Antibody Fv variants against a putative bacterial transposase

The target is a putative transposase from bacteria: MQRAFKVTLIPNHNQQVLINKTIGCARYVYNRFLALKQELYATEQKTLNYNACSQQLTILKKEIEWLKEVDKFALQNSLKNLETAYKNFFTDLKKSKNKKGVGFPRFKKN

The starting Fv, numbered sequentially along each chain: VH: QVQLVQSGAEVKKPGASVKVSCKAFGYNFTDYVIHWVRQAPGQGLEWVGWINPSKGRTRYAQKFQGRVTMTRDTSISTAYMELSRLRSDDTAVYYCARGNVLQLPYRFSWGQGTMVTVSS VL: DIQMTQSPSSVSASVGDRVTIACQASQYIYSEVNWYQQRPGKAPQLLIYAANTLESGVPSRFSGSGSGTDFTLTINSLQPEDFATYYCQQAFLLPLTFGGGTKLEIK

Computed backbone of the complex, before any changes:
């Protein structure tokens, strides 16, 4: 038997504000580090793995106070999603000989 | 304390070349990108390009592609920007600025500027 | 390329006034905007980075706000030394691009 009572999961005003901040911060982290990975590749022919991005996120949070307001696991999950997107890109590129649609991960929209 | 010291003012004729230097102090020179930005008299700021001193990789604004060359000498912590086939509209103050490639958020430390005057 | 549109191009104001300068990016850049002050004959000086974080040593009368595409620099209670030209700069992608500048003059 699943939990038997009805629980209405309607966030109150403060909870809704935090959810919206978390979504925005997670999208920011994904896109900021996507931009960083693109620039590092252009400047140094290097890629950043998840651990390198996570170290940089720790530094970034010292400079950007609003990133400290949200759950750290939400931000780390954005970096994991970015890592997965890059792994999928390289896997698709390896399989493709002239396959259209194989491109770098795209920035996330609002 | 980060400091960028640039070479002195230059006066050149049209068709000549100019090479501006930017010596870095107070940090590990190869850890940071050097940007070059210019400002014509009474005008705004215009990005010229960057050099990563580590391996000497460069990227130039499309407007300057084919006329600009950026180099560095890591033994003396100095970056260079050479602009060839000078025209009168290349008259500007040329700034170097240290940017960070691997640390966020991006912010820049600027040199004092080098005036380059192109006139007959 | 990301274009930065800055307005107004000039402002005439008095000591003690409050001035607001606007900057709009041609695409979404989150909070990746720097603000500079440039006095005549000098290099630009960083005032604000990451849209709203004051650089060390910058007076608290300067503040920045905005995110996404719309950003503002506010100077509360102007001082004589604040009469200069101000630039926004996007720091999200290369090539680095700058607003056209706002000249702040004594009225």
């Amino acid at each position: 038997m699943q939990r038997a009572f009805k629980v209405t999961l309607i966030p109150n005003h403060n909870q809704q504000v935090l959810i919206n901040k978390t979504i925005g911060c997670a999208r920011y982290v994904y896109n900021r580090f996507l931009a960083l990975k693109q620039e590092l590749y252009a400047t140094e022919q290097k890629t950043l793995n998840y651990n390198a991005c996570s170290q940089q996120l720790t530094i970034l949070k010292k400079e950007i106070e609003w990133l400290k307001e949200v759950d750290k696991f939400a931000l780390q999950n954005s970096l994991k999603n970015l890592e997965t997107a890059y792994k999928n890109f390289f896997t698709d590129l390896k399989k493709s000989k002239n396959k259209k649609g194989v491109g770098f991960p795209r920035f996330k929209k609002n | 304390q980060v400091q960028l010291v640039q070479s002195g003012a230059e006066v050149k004729k049209p068709g000549a070349s100019v090479k501006v230097s930017c010596k870095a102090f107070g940090y590990n020179f190869t850890d940071y990108v050097i940007h070059w930005v210019r400002q014509a008299p009474g005008q705004g700021l215009e990005w010229v390009g960057w050099i990563n001193p580590s391996k000497g990789r460069t990227r130039y604004a499309q407007k300057f592609q084919g006329r600009v060359t950026m180099t560095r000498d890591t033994s003396i912590s100095t970056a260079y920007m050479e602009l060839s086939r000078l025209r009168s509209d290349d008259t500007a103050v040329y700034y170097c600025a240290r940017g960070n490639v691997l640390q966020l958020p991006y912010r820049f430390s600027w040199g004092q500027g080098t005036m380059v005057t192109v006139s007959s | 390329d990301i274009q930065m549109t800055q307005s107004p191009s000039s402002v005439s104001a008095s000591v003690g006034d409050r001035v607001t300068i606007a900057c709009q990016a041609s695409q979404y850049i989150y909070s990746e905007v720097n603000w500079y002050q440039q006095r005549p004959g000098k290099a630009p000086q960083l005032l604000i980075y990451a849209a709203n974080t004051l650089e060390s040593g910058v007076p608290s009368r300067f503040s920045g706000s905005g995110s996404g595409t719309d950003f503002t620099l506010t100077i509360n209670s102007l001082q004589p030394e604040d009469f200069a030209t101000y630039y926004c700069q996007q720091a999200f992608l290369l090539p680095l691009t700058f607003g056209g500048g706002t000249k702040l003059e004594i009225k």

All structures and binding outcomes here are computed, not measured.

Trial 1 models heavy L104H, which appears to impair binding. A hydrophobic CDR-H3 side chain becomes a polar ring, but neither version docks reliably, so contacts cannot explain the loss. The starting Fv remains the parent sequence.

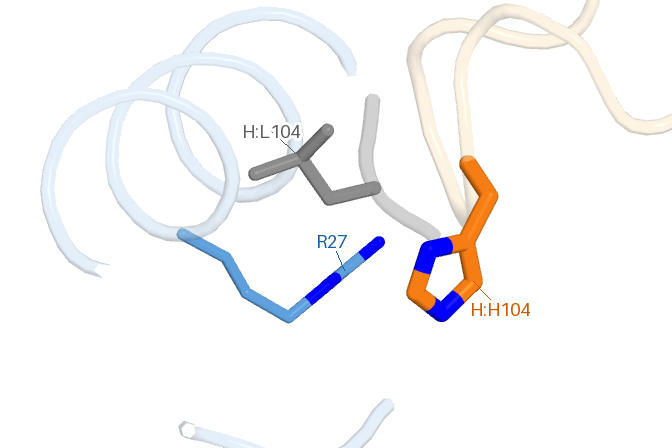
Heavy L104H near target R27, with the old binder laid onto the new pose (old side chain gray, new orange, target blue). Throughout, dashed lines are the polar contacts of just the one model drawn; the text follows the consensus of the predictions, so the two can differ.

In trial 2, heavy L102M + light F92L is predicted to make the binder stick less tightly. CDR-H3 gains a more flexible side chain and CDR-L3 loses a ring. The binding geometry is uncertain, and neither mutation can be singled out.

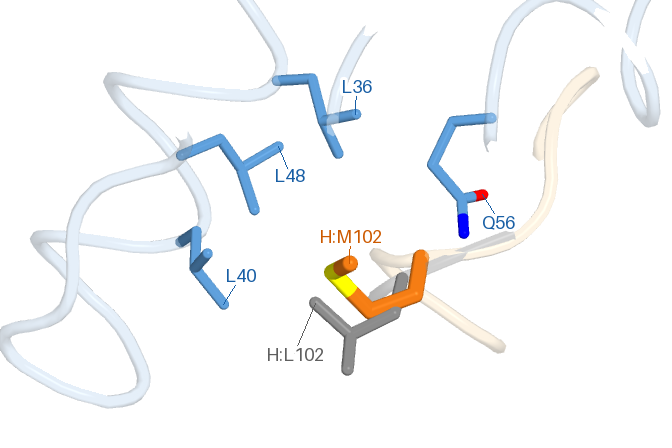
Heavy L102M with target L36, L40, L48 and Q56.

According to the structural model, light E32S decreases binding in trial 3. It shortens a CDR-L1 side chain and removes a negative charge, though no dependable pose shows which matters.

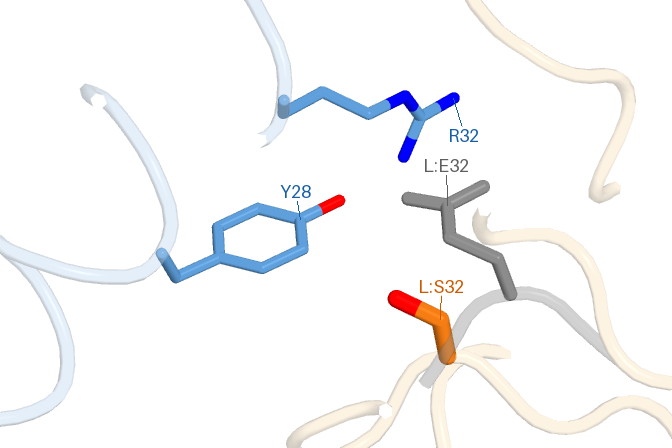
Light E32S with target Y28 and R32.

After light Y30F in trial 4, the modeled interface is plausibly as stable as before. This CDR-L1 hydroxyl seems dispensable for now, although the placement of the Fv is still unresolved. The parent sequence stays.

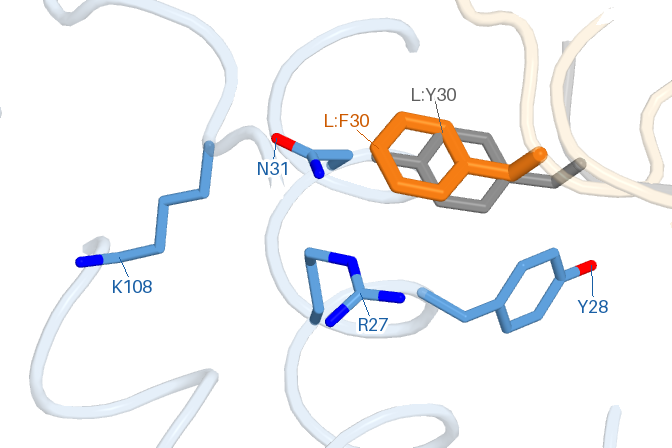
Light Y30F with target R27, Y28, N31 and K108.

Trial 5, heavy R57K + light F92L, is a predicted setback. CDR-H2 keeps its positive charge but loses the guanidinium group, while CDR-L3 loses its ring. Again there are no trustworthy contacts to interpret.

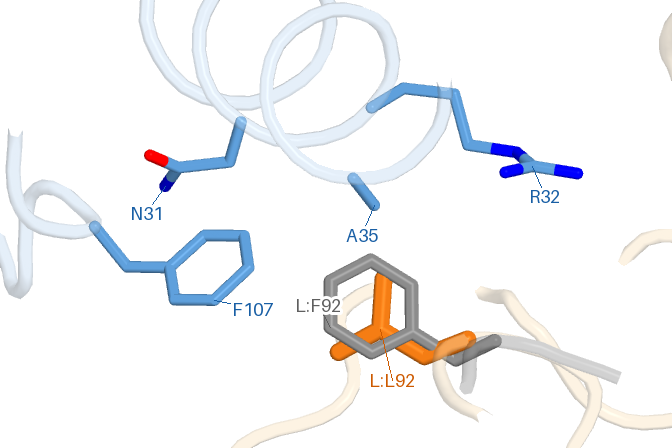
Light F92L with target N31, R32, A35 and F107.

With light T53R in trial 6, predicted binding goes up. The Fv now docks in a defined way, with the CDR-L2 arginine lying against target E63, forming a salt bridge to it and hydrogen bonding to its backbone. A long cation probably suits this acidic spot better than a short, neutral threonine. The mutation joins the parent sequence.

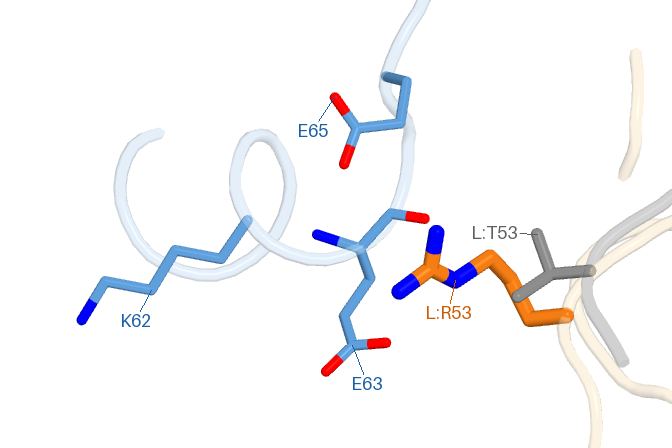
Light T53R with target K62, E63 and E65.

Trial 7 models heavy N52S, which appears to enhance binding greatly. Both CDR-H2 residues touch target T43 and hydrogen bond to its backbone and to target E44. The differences lie elsewhere: heavy V33 now meets target T43, and heavy S54 and K55 engage target E44, while light F92 leaves target A35. The smaller serine may let its neighbors settle closer. It is carried forward.

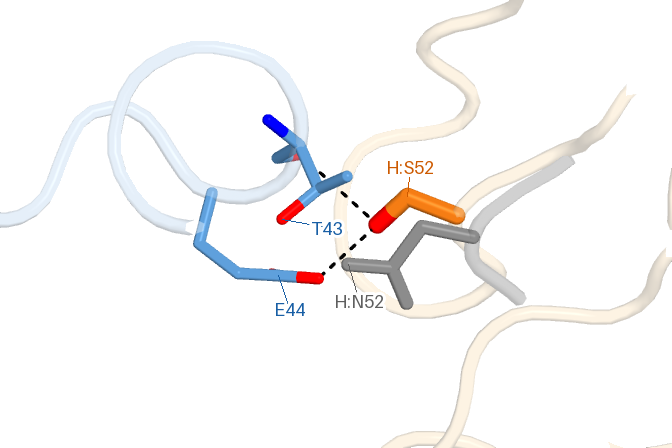
Heavy N52S with target T43 and E44.

In trial 8, light F92Y is expected to leave the binder sticking much as before. Tyrosine keeps the packing and backbone hydrogen bond with target R32, but contact with target N31 goes, as does the backbone bond from light A91 to target R32. The extra hydroxyl offers no evident benefit and is not kept.

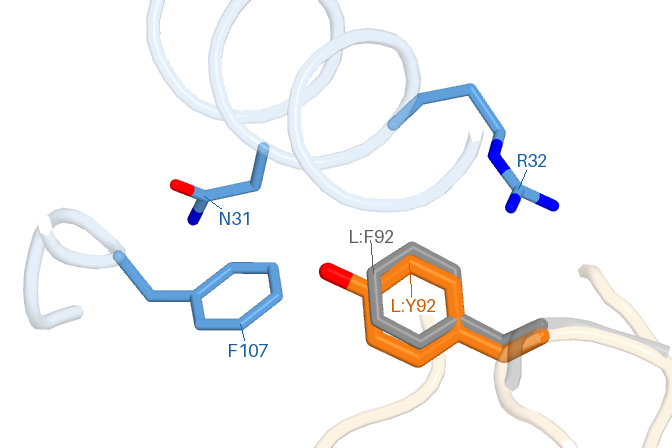
Light F92Y with target N31, R32 and F107.

The model has light E32W sharply decreasing binding in trial 9. Glutamate hydrogen bonds to target Y28 and forms a salt bridge with target R32, whereas tryptophan only rests against those two and target L60. Added bulk apparently cannot replace the charge pair, which also fits the serine result.

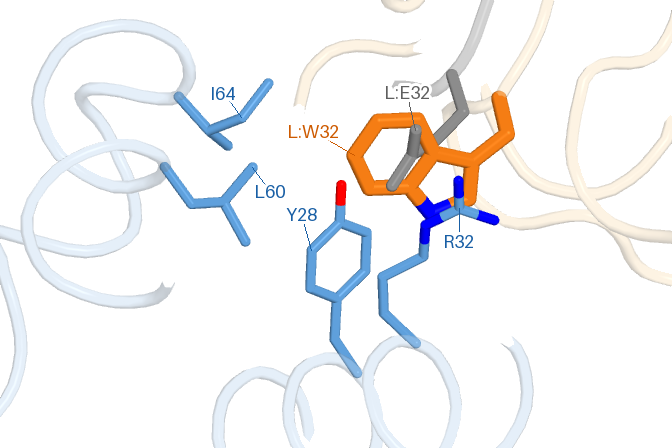
Light E32W with target Y28, R32, L60 and I64.

After light R53S in trial 10, the computed interface is plausibly less stable. Salt bridges to target E63 and E65 give way to a hydrogen bond with the E63 backbone. Like threonine, serine lacks the reach and charge that these glutamates seem to reward.

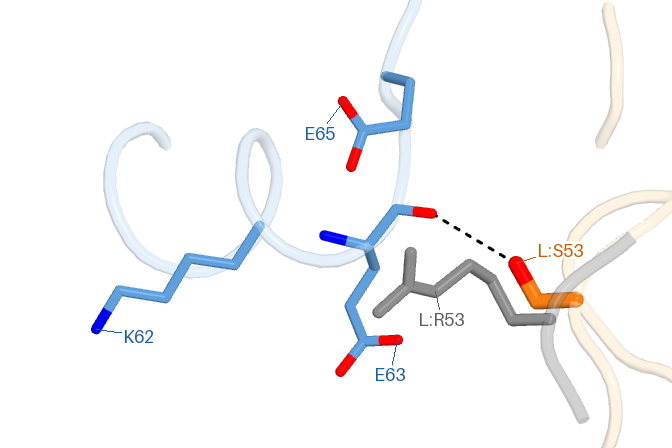
Light R53S with target K62, E63 and E65.

Trial 11, light E32Y + light A50M, is predicted to be a major setback. Tyrosine hydrogen bonds to target Y28 and R32 but cannot form the salt bridge. In CDR-L2, alanine grazes target E63 and I64, while methionine finds no lasting partner. The Fv also shifts, rearranging the CDR-H3 contacts. The lost charge is a reasonable suspect, but either mutation could contribute.

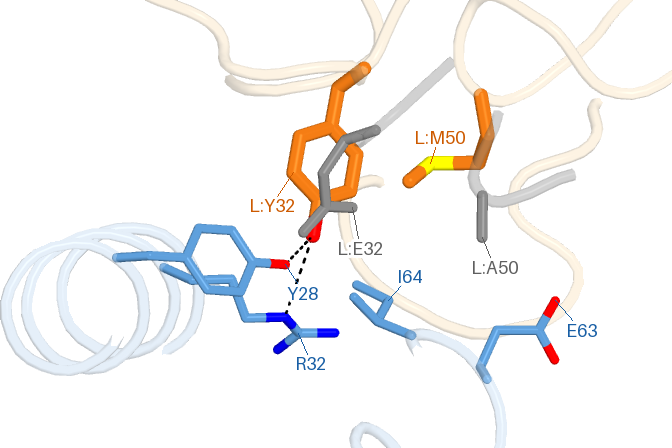
Light E32Y + light A50M with target Y28, R32, E63 and I64.

With light L93I in trial 12, predicted binding stays put. This CDR-L3 residue moves from target A35 to target F107, apparently an even exchange of hydrophobic contacts. The parent sequence keeps leucine.

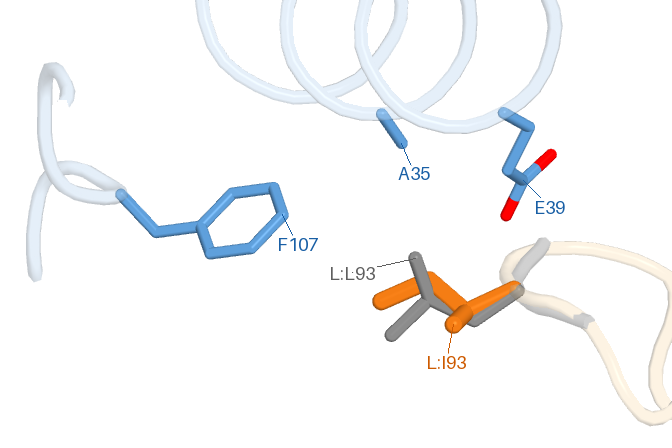
Light L93I with target A35, E39 and F107.

Trial 13 models heavy R57Q + heavy Q103T, which appears to impair binding. Arginine lies along target A42, T43 and Q45 and hydrogen bonds to the A42 backbone, while its replacement retains only the Q45 contact. In CDR-H3, threonine gives up a marginal contact with target Q56. The arginine looks like the larger loss, though the trial does not isolate it.

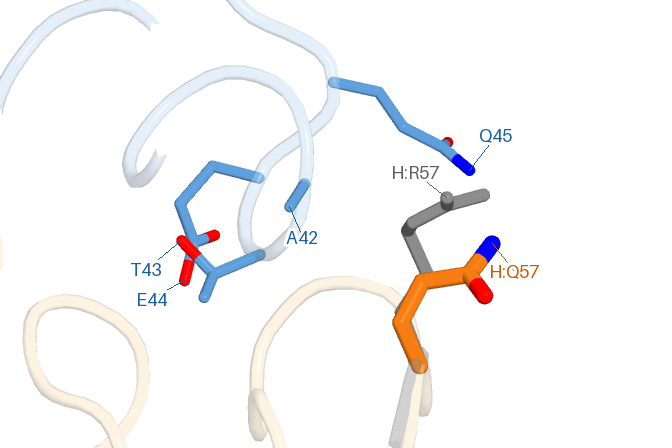
Heavy R57Q with target A42, T43, E44 and Q45.

In trial 14, heavy V33L + light L94K is predicted to make the binder stick more tightly. In CDR-H1, leucine sits against target T43 as valine does. In CDR-L3, lysine preserves the packing and backbone hydrogen bond with target E39 and adds a salt bridge to it. That pairing may help outweigh the hydrogen bonds lost at heavy S54 and L102, but the credit cannot be divided. Both mutations enter the parent sequence.

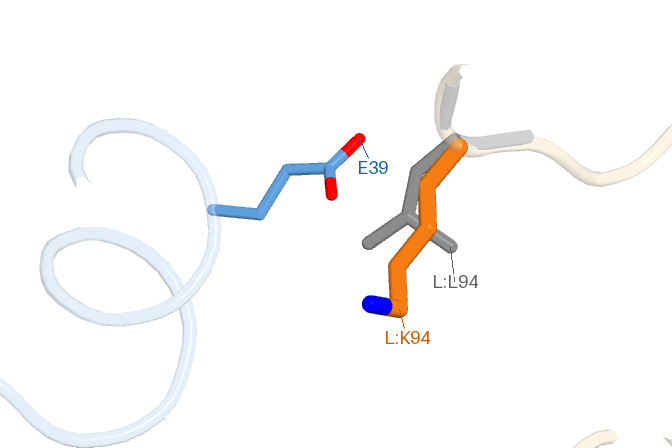
Light L94K with target E39.

According to the model, light Y49R leaves binding essentially unaffected in trial 15. This framework position trades a hydrogen bond to target E63 for a salt bridge. Heavy S52, L104 and P105 each lose some packing, perhaps canceling any gain, and the tyrosine is retained.

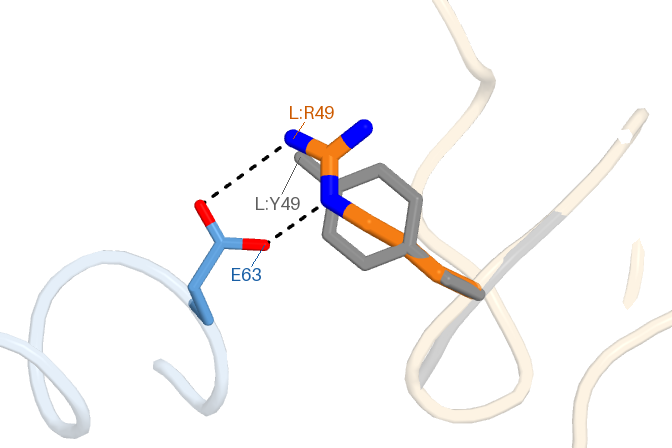
Light Y49R with target E63.

After heavy R57K + heavy P105N in trial 16, the modeled interface is plausibly much less stable. Lysine only skims target A42, T43 and Q45, without arginine's bond to the backbone. In CDR-H3, proline's packing against target L60 and E63 becomes a hydrogen bond to E63, and heavy V101, L102 and Y106 lose packing too. New polar contacts elsewhere seemingly fail to compensate, and either mutation may be responsible.

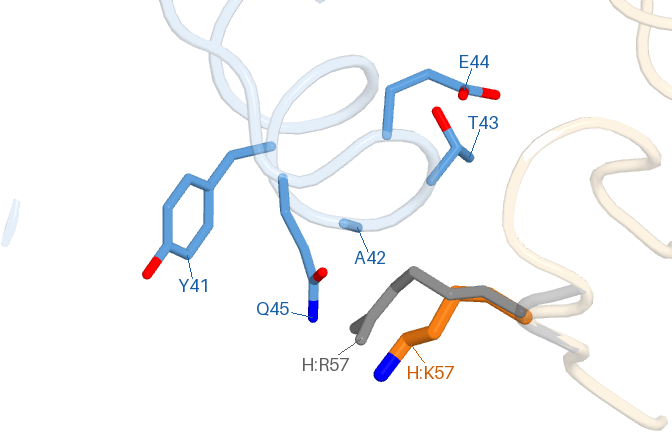
Heavy R57K with target Y41, A42, T43, E44 and Q45.

Trial 17, heavy P105R + light F92L, is a large predicted setback. Arginine touches target I64 instead of L60 and E63. Leucine keeps the backbone bond to target R32 but loses the ring's packing against target N31 and R32. Heavy Y106 leaves target L36 with both proline replacements, suggesting that proline shapes the loop, although it is never changed alone.

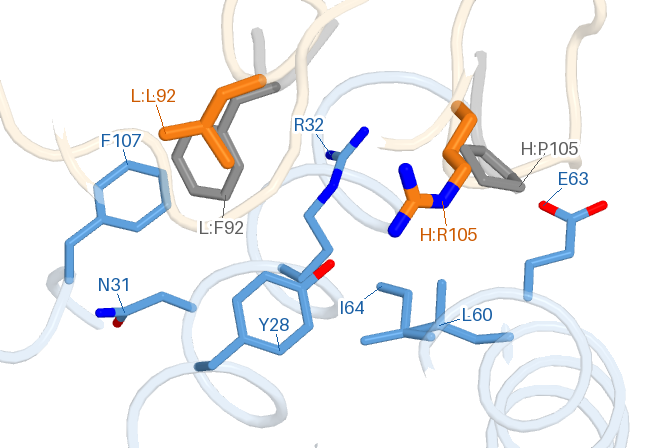
Heavy P105R + light F92L with target Y28, N31, R32, L60, E63, I64 and F107.

With light Y28N in trial 18, computed binding holds steady. The CDR-L1 tyrosine leans on target N110, while asparagine makes no persistent contact, so that interaction probably contributes little. The parent sequence is unchanged.

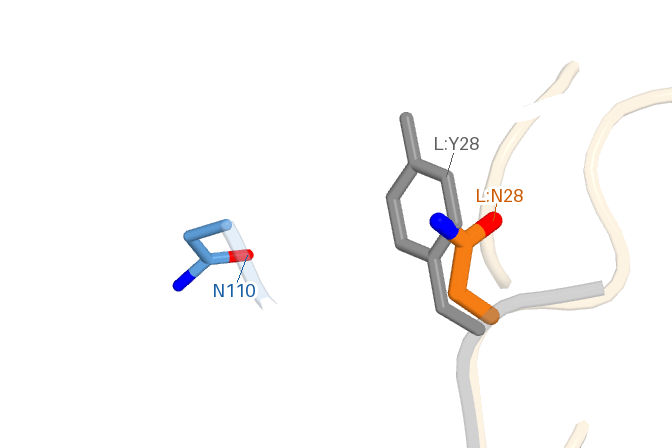
Light Y28N with target N110.

The best variant overall comes from trial 14 and carries heavy V33L + heavy N52S + light T53R + light L94K. It has a confidently modeled interface and is predicted to bind far better than the start: VH: QVQLVQSGAEVKKPGASVKVSCKAFGYNFTDYLIHWVRQAPGQGLEWVGWISPSKGRTRYAQKFQGRVTMTRDTSISTAYMELSRLRSDDTAVYYCARGNVLQLPYRFSWGQGTMVTVSS VL: DIQMTQSPSSVSASVGDRVTIACQASQYIYSEVNWYQQRPGKAPQLLIYAANRLESGVPSRFSGSGSGTDFTLTINSLQPEDFATYYCQQAFLKPLTFGGGTKLEIK

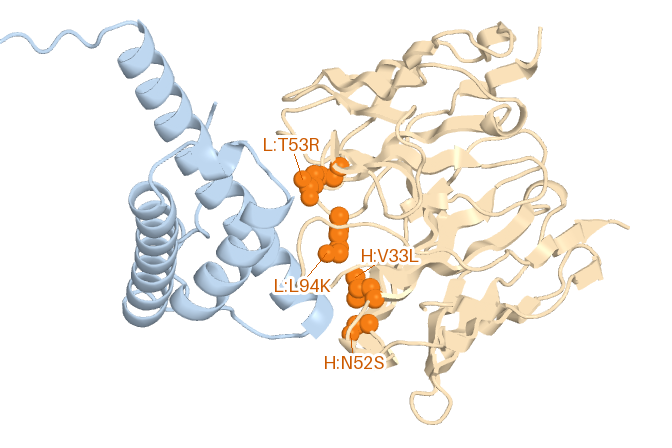
The final complex, with the target pale blue, the binder pale orange and side chains that differ from the start as orange spheres.

The predictions favor a light chain that complements the target's charges: glutamate at light 32 for target R32 and Y28, and arginine at light 53 for target E63 and E65. Lysine at light 94, facing target E39, is favored together with leucine at heavy 33. Around target A42 to Q45, they favor a small serine at heavy 52 and probably arginine at heavy 57.

Hydrophobic CDR-H3 residues supply much of the packing, with heavy L104 against target R32, F33, L36 and L60, heavy L102 against target L48 and Q56, and heavy P105 against target L60 and E63. Light 92 accepts phenylalanine or tyrosine beside target R32, and light 28, 30, 49 and 93 tolerate the substitutions tried.

The models argue against removing the charge at light 32 or 53, or placing histidine at heavy 104. Variants that replace heavy R57, L102 or P105, or put leucine at light 92, also fare worse, though that evidence comes only from paired mutations.